The target is the lichenan-specific phosphotransferase enzyme IIB component from Bacillota, or possibly one domain of it. The site combines the loop around its active-site region with neighbouring helices and loops, and offers methionines, a tyrosine and exposed backbone.

Target sequence: MIKIRLFCAAGMSTSLLVSKMKEAAKSKGVEADIEAFPESQMDKNLDGVDVALLGPQVAYTLPKAKKICESKGVPIDVIPMVDYGMMNGGKVLDFALKVAGK

The starting binder, a 91-residue miniprotein: GEEKKKKFREILGKLIDLLEEYVKKYPDDERARYFYKYAKELAEEMDKGLFVRIFLFNAAETMAEQVEFIEDKDYQKELKKLIKEFRKLLQ

Folding the sequences together gives this model.
């Protein structure tokens, strides 16, 4: 089971993206634990996390977020704009697996 | 149609021009630099033909959130006007 955490601005778009990622995980037979949190709650939501993803609205935080994630051994990257904007759960899931090294 | 696509791209071009002025005036504002880069990437995708409604809707949501961090109120007001025009085309 891969633990994936999205750190985004609060909003309805993030909830939809998570739902579509869960659908893609089921369709691909990937056991994944996928949740989203406000970016401000990153510090307390990285325990046991295999990969962190930043939404485009908080991409400016990547330098700071990398320091936090590196301290906990968690790979992190920013979700590609087109995949986020299209709500492409399958491509975002594939991106998460790539960032995680899977 | 094609008239709406031209209007979306025209509004985005004005946003990019204002953001370029802003980041030159405030070179230490990292949030504004990311907003400017985001707008330019959005224009690149539109130039490739990406005008799907959900993509444009989520782009407008992103820009509306980013504009709240523009500290110079004159620039913020003008950027908000352009974002409002952009959103109106989605209705």

At the start, binder helix 2 lies against target A59, Y60, M81 and V82. The following loop touches target V82 and M86, and helix 3 meets target S13, Q57, V82 and G85 to M87. All structures and binding effects here are computed, and none has been tested experimentally. Each mutant is built from, and compared with, the best design so far, called the incumbent. Changes always refer to binder residues.

## Mutant 1

The changes are R31M, E41K, L42H and F55Y. R31 hydrogen-bonds to target Y60, E41 rests on target M81, L42 grazes it, and F55 covers target V82, G85 and M86. Placed in the incumbent, the set shifts predicted binding very unfavorably. H42 now contacts M81, but M31 loses the hydrogen bond and Y55 keeps only G85. The added hydroxyl may suit this nonpolar patch poorly, though no change is isolated.

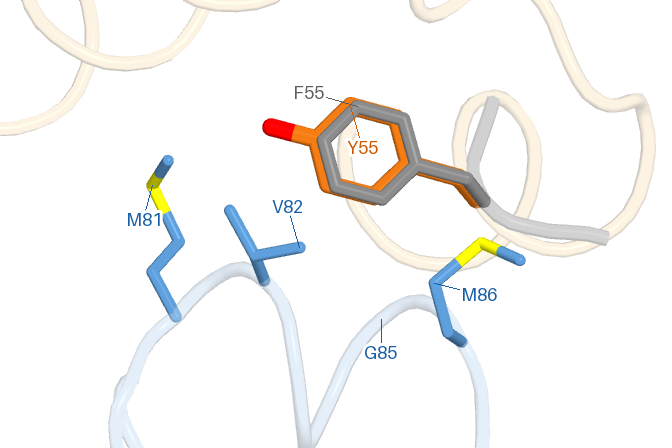
F55Y near target M81, V82, G85 and M86, with the old side chain gray, the new one orange and target residues blue. These views use one predicted model apiece and draw its polar contacts as dashes; the discussion ignores those that don't recur across predictions.

## Mutant 2

This mutant combines L42I, V52A, F55S and E65Q. V52 touches target M86 beside F55, L42 grazes target M81, and E65 brushes target A9, A10 and Q57. With these changes, predicted affinity falls steeply. No reliable complex emerges. Shrinking both V52 and F55 plausibly removes too much hydrophobic surface.

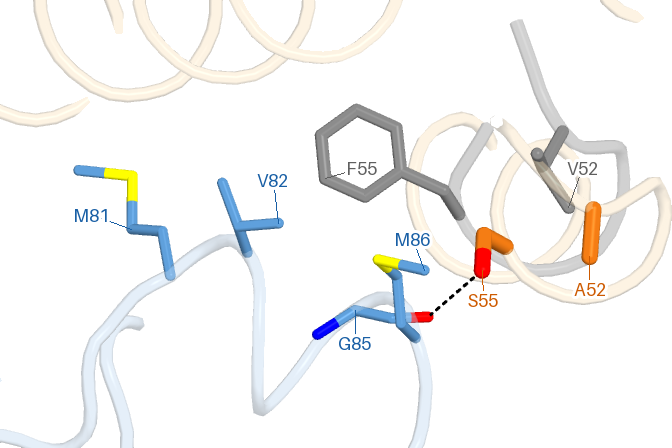
F55S and V52A near target M81, V82, G85 and M86.

## Mutant 3

L42E replaces a leucine at the edge of target M81, and L50F a loop leucine lying on target V82. What the pair does, basically, is reduce predicted binding sharply. The binder's placement becomes uncertain, so either a charge beside the methionine or crowding in the loop could be responsible.

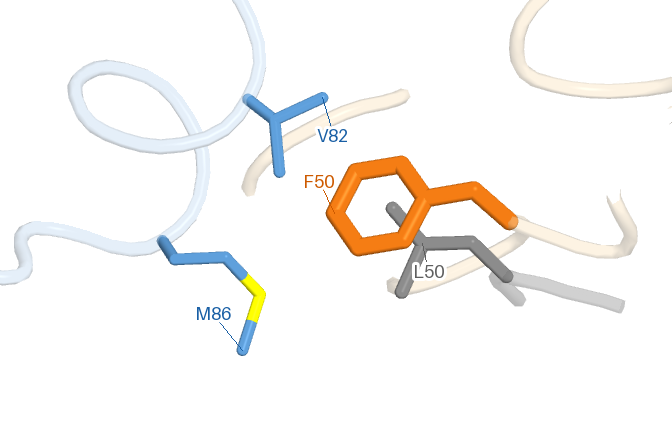
L50F near target V82 and M86.

## Mutant 4

E61N alters a helix 3 residue with no stable target contact. With it applied, binding is predicted to be reduced. N61 makes no lasting contact either, leaving the drop unexplained, although asparagine generally favors helices less than glutamate does.

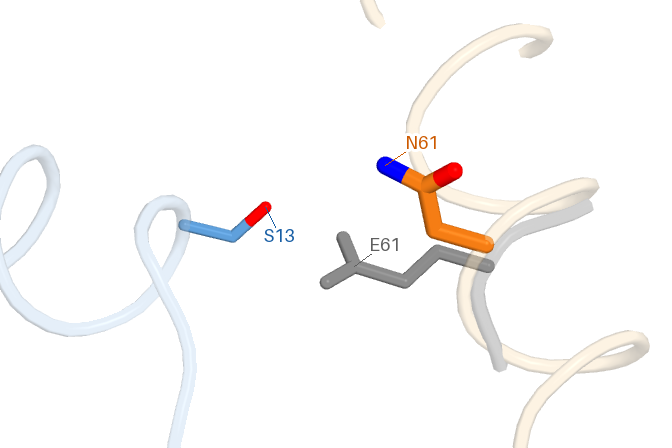
E61N near target S13.

## Mutant 5

The changes are R31A, Y38W, E45D and E65A. R31 bonds to target Y60, Y38 and E45 lean on target M81 and V82 respectively, and E65 skims target A9, A10 and Q57. Together they shift modelled binding strongly for the worse. There is no trustworthy pose to inspect. Shortened side chains may lose their reach, or tryptophan may be too bulky.

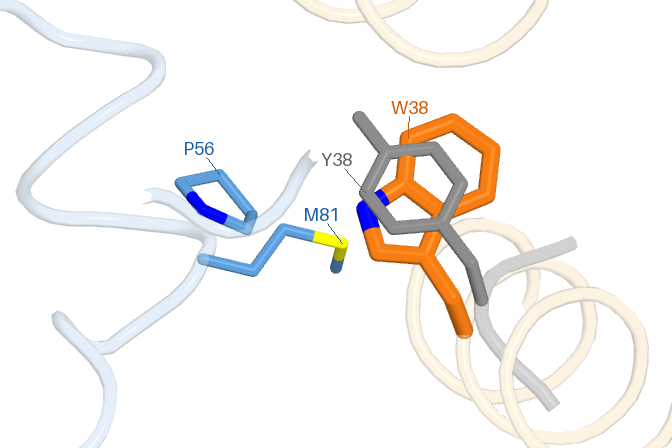
Y38W near target P56 and M81.

## Mutant 6

E41Q and L50A alter residues resting on target M81 and V82, respectively. With both, computed affinity falls a long way. The complex is no longer modelled with confidence. Alanine may leave V82 uncovered, but the lost charge at binder position 41 could also matter.

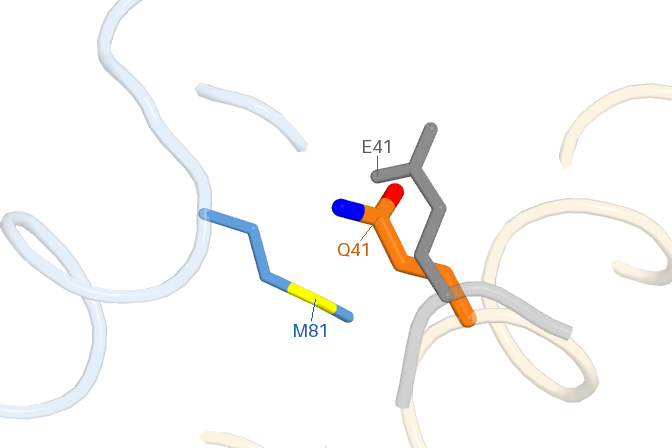
E41Q near target M81.

## Mutant 7

E30I replaces a helix 2 glutamate that has no persistent target contact. What it does is boost predicted binding, and this mutant becomes the incumbent. I30 lightly touches target Y60, and binder F55 now also reaches target M81. A nonpolar neighbour may suit the tyrosine ring better than a carboxylate, though the direct contact is slight.

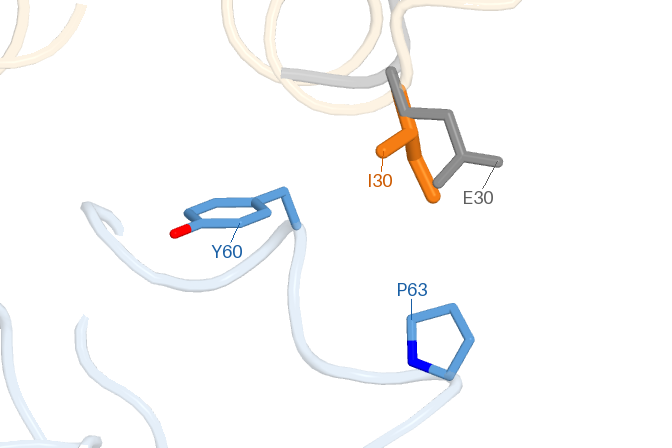
E30I near target Y60 and P63.

## Mutant 8

F8Y lies in helix 1, without stable target contact, and E65R replaces a residue brushing target A9 and Q57. With the pair applied, binding is predicted to be enhanced, and both are carried forward. R65 hydrogen-bonds to the backbone of target A10 and G11 and lies against target M12, while Y8 stays off the interface. Binder F69 gains contact with target Y60, although binder R31 and Q66 lose their hydrogen bonds. Arginine's length and donor groups offer a likely explanation, but its effect is not separated from that of F8Y.

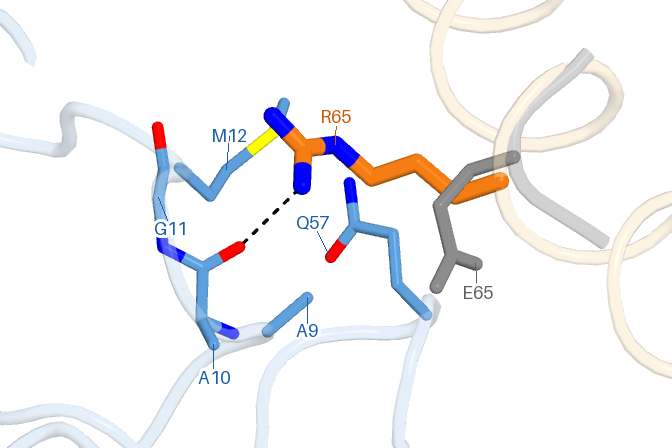
E65R near target A9, A10, G11, M12 and Q57.

## Mutant 9

L18I alters a helix 1 leucine with no steady hold on the target. Placed in the incumbent, it leaves predicted binding about where it was, and is not kept. I18 also stays off the interface, consistent with a tolerated swap between similar side chains.

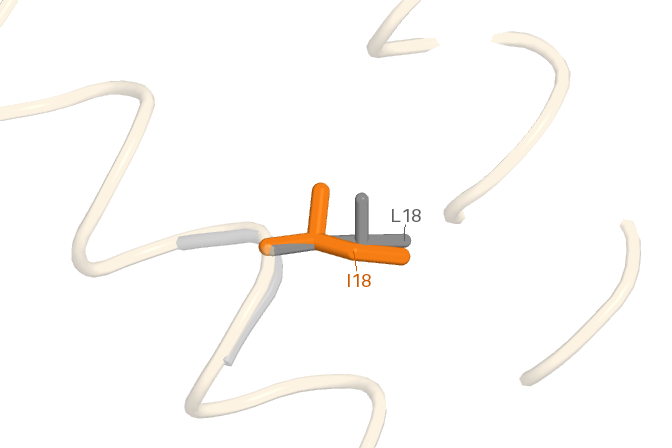
L18I, with no target residue close enough to draw.

## Mutant 10

R31M is now tried alone, where R31 lies against target Y60 without a hydrogen bond. With it, predicted affinity falls sharply. M31 still touches Y60, while binder L42 loses its contact with target M81. These differences hardly explain so large a drop; arginine's charge or shape may matter.

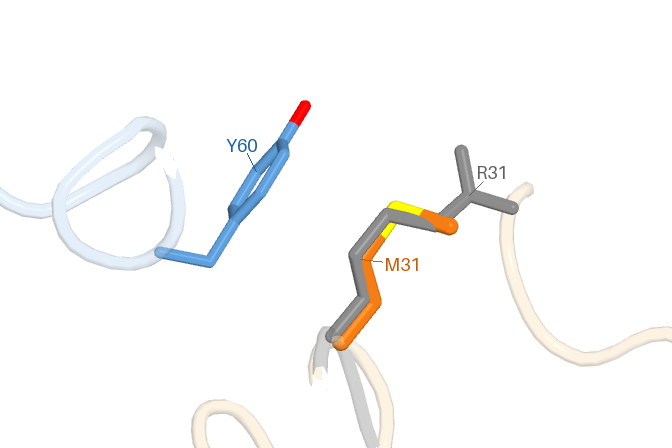
R31M near target Y60.

## Mutant 11

The changes are I30V, E41R, L50I and R65L. The first three positions touch target Y60 (lightly), M81 and V82, respectively, while R65 engages target A10 to M12. Their combined effect is to cut modelled binding heavily. R41 and I50 keep their partners, V30 loses its own, and L65 meets only target Q57. Leucine's side chain cannot hydrogen-bond to the loop, which probably contributes.

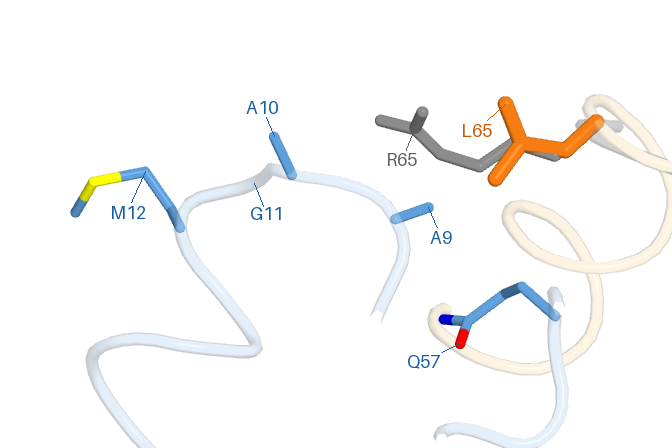
R65L near target A9, A10, G11, M12 and Q57.

## Mutant 12

This mutant combines D47K, V52E, A59V and Q66Y. Binder D47 and A59 lack stable target contacts, V52 touches target M86, and Q66 grazes target P56. With these applied, binding is expected to be enhanced, and all four enter the incumbent. Y66 hydrogen-bonds to the P56 backbone and packs against target Q57 and Y60. E52 retains M86, V59 brushes target M81, and K47 stays clear. A ring tipped with a hydroxyl seems well matched here, though the credit belongs to the set.

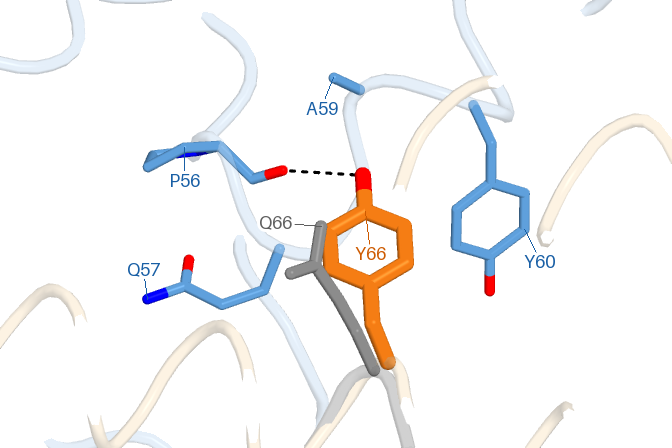
Q66Y near target P56, Q57, A59 and Y60.

## Mutant 13

The changes are Y38F, L50K, V59A and Y66L. Y38 and, lightly, V59 touch target M81, L50 meets target V82, and Y66 engages target P56, Q57 and Y60. In the incumbent, they shift predicted binding markedly downward. F38 and K50 keep their contacts, but binder A59 and L42 lose M81, and L66 only skims Q57. Losing the ring and hydroxyl of Y66 is one likely cost.

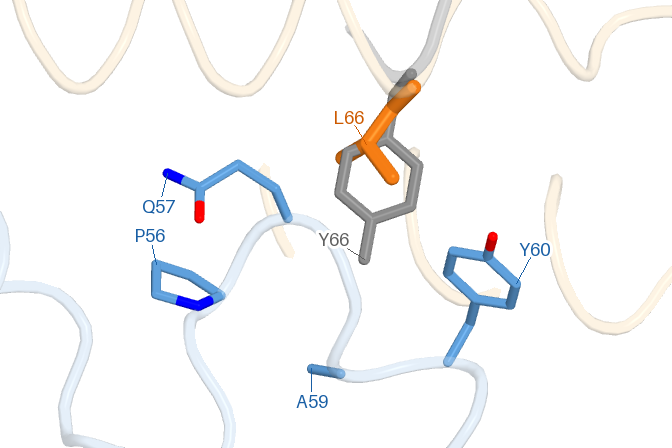
Y66L near target P56, Q57, A59 and Y60.

## Mutant 14

Here I30M, L42M, E52Y and R65S come together. I30 grazes target Y60 and P63, L42 touches target M81, E52 meets target M86, and R65 spans target A9, A10, M12 and Q57. With this set, computed affinity falls greatly. The first three positions retain their partners, but S65 keeps only Q57, and binder L50, I54 and F55 rearrange their contacts. Serine is probably too short to reach the target loop.

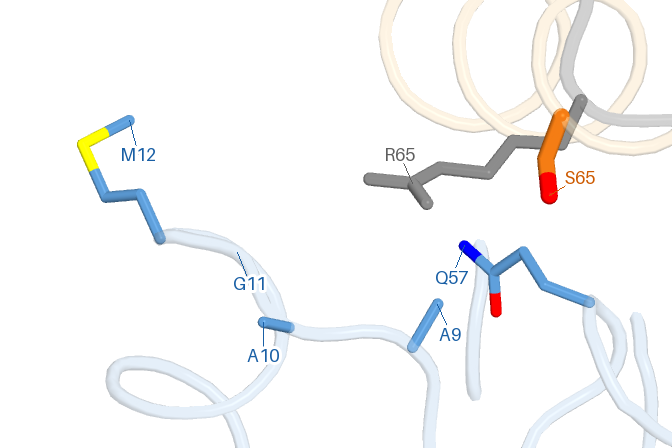
R65S near target A9, A10, G11, M12 and Q57.

## Mutant 15

The changes are Y38L, L42S, R65T and Y66F. Y38 and L42 rest on target M81, while R65 and Y66 bond to the backbone of target A10 and P56, respectively. What they do together is lower predicted binding substantially. F66 still packs against target Q57 and Y60 and T65 against Q57, but those backbone bonds vanish. L38 keeps M81, S42 only grazes it, and binder E41 and F55 lose it. Both polar and hydrophobic losses probably contribute.

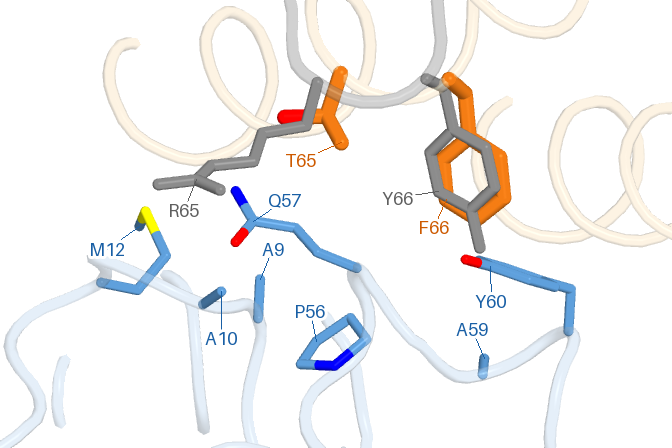
Y66F and R65T near target A9, A10, M12, P56, Q57, A59 and Y60.

## Mutant 16

This mutant combines E41M, I54W, N58E and R65E. E41 touches target M81, I54 covers target M86 and M87, and N58 and R65 bond to the backbone of target G85 and A10, respectively. With these applied, binding is predicted to be greatly reduced. No dependable pose results. Glutamate cannot donate hydrogen bonds as asparagine and arginine do, and tryptophan may crowd the methionines.

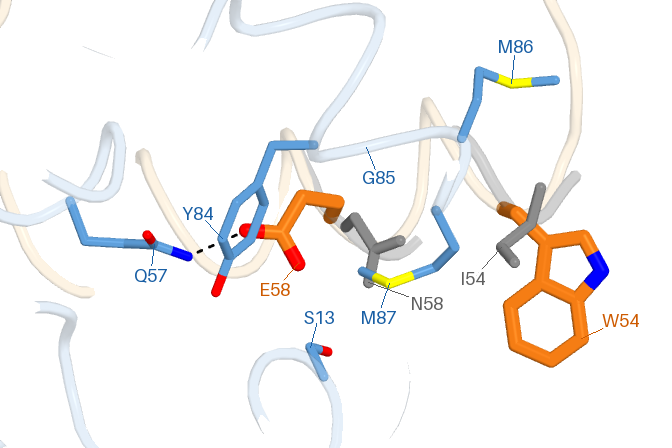
N58E and I54W near target S13, Q57, Y84, G85, M86 and M87.

## Mutant 17

I54M and F55N replace residues that together cover target M81, V82 and G85 to M87. Placed in the incumbent, they shift modelled binding very unfavorably. Both now meet only G85, N55 through a backbone-to-backbone hydrogen bond. Binder L50 and E52 lose their packing, and N58 its hydrogen bond. The new polar link apparently cannot replace broad hydrophobic cover.

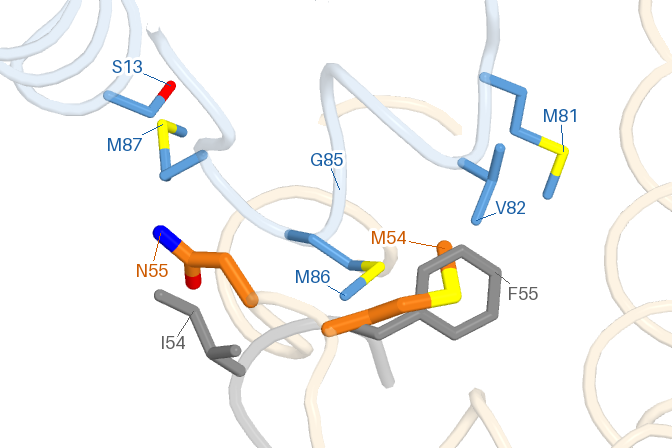
F55N and I54M near target S13, M81, V82, G85, M86 and M87.

## The final design

The best design is mutant 12, carrying F8Y, E30I, D47K, V52E, A59V, E65R and Q66Y. Its interface is modelled with confidence, and its predicted binding is far better than that of the start.

Final sequence: GEEKKKKYREILGKLIDLLEEYVKKYPDDIRARYFYKYAKELAEEMKKGLFERIFLFNVAETMARYVEFIEDKDYQKELKKLIKEFRKLLQ

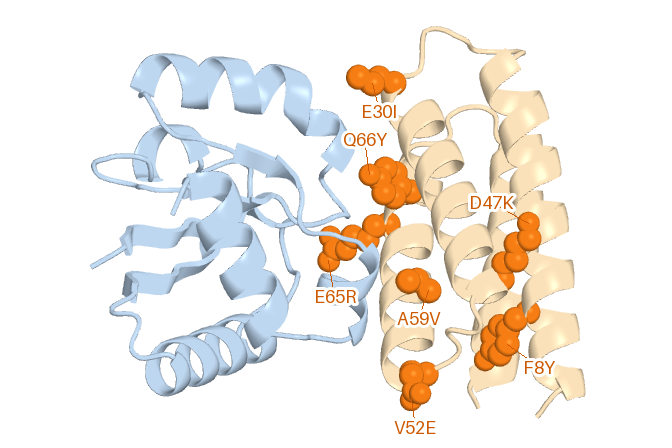
The final complex, with the target pale blue, the binder pale orange and side chains that differ from the start as orange spheres.

## What this target wants

The predictions favor hydrophobic cover over target M81, V82, M86 and M87, centred on binder F55 and supported by Y38, L42, L50 and I54. Around target Y60, they favor the aromatic rings of binder Y34, Y66 and F69, isoleucine over glutamate at position 30, and arginine over methionine at 31.

They also favor side chains that can hydrogen-bond to exposed target backbone: binder N58 to G85, R65 to A10 and Y66 to P56. Binder T62 adds a bond to target Q57.

The predictions argue against small or polar replacements for binder F55, shorter or acidic residues at 65, removing the hydroxyl or ring at 66, and asparagine at 61. Every mutant that alters binder E41, L42 or L50 also fares poorly. Most of these preferences are inferred from combined changes; only those at positions 30, 31 and 61 rest on single ones.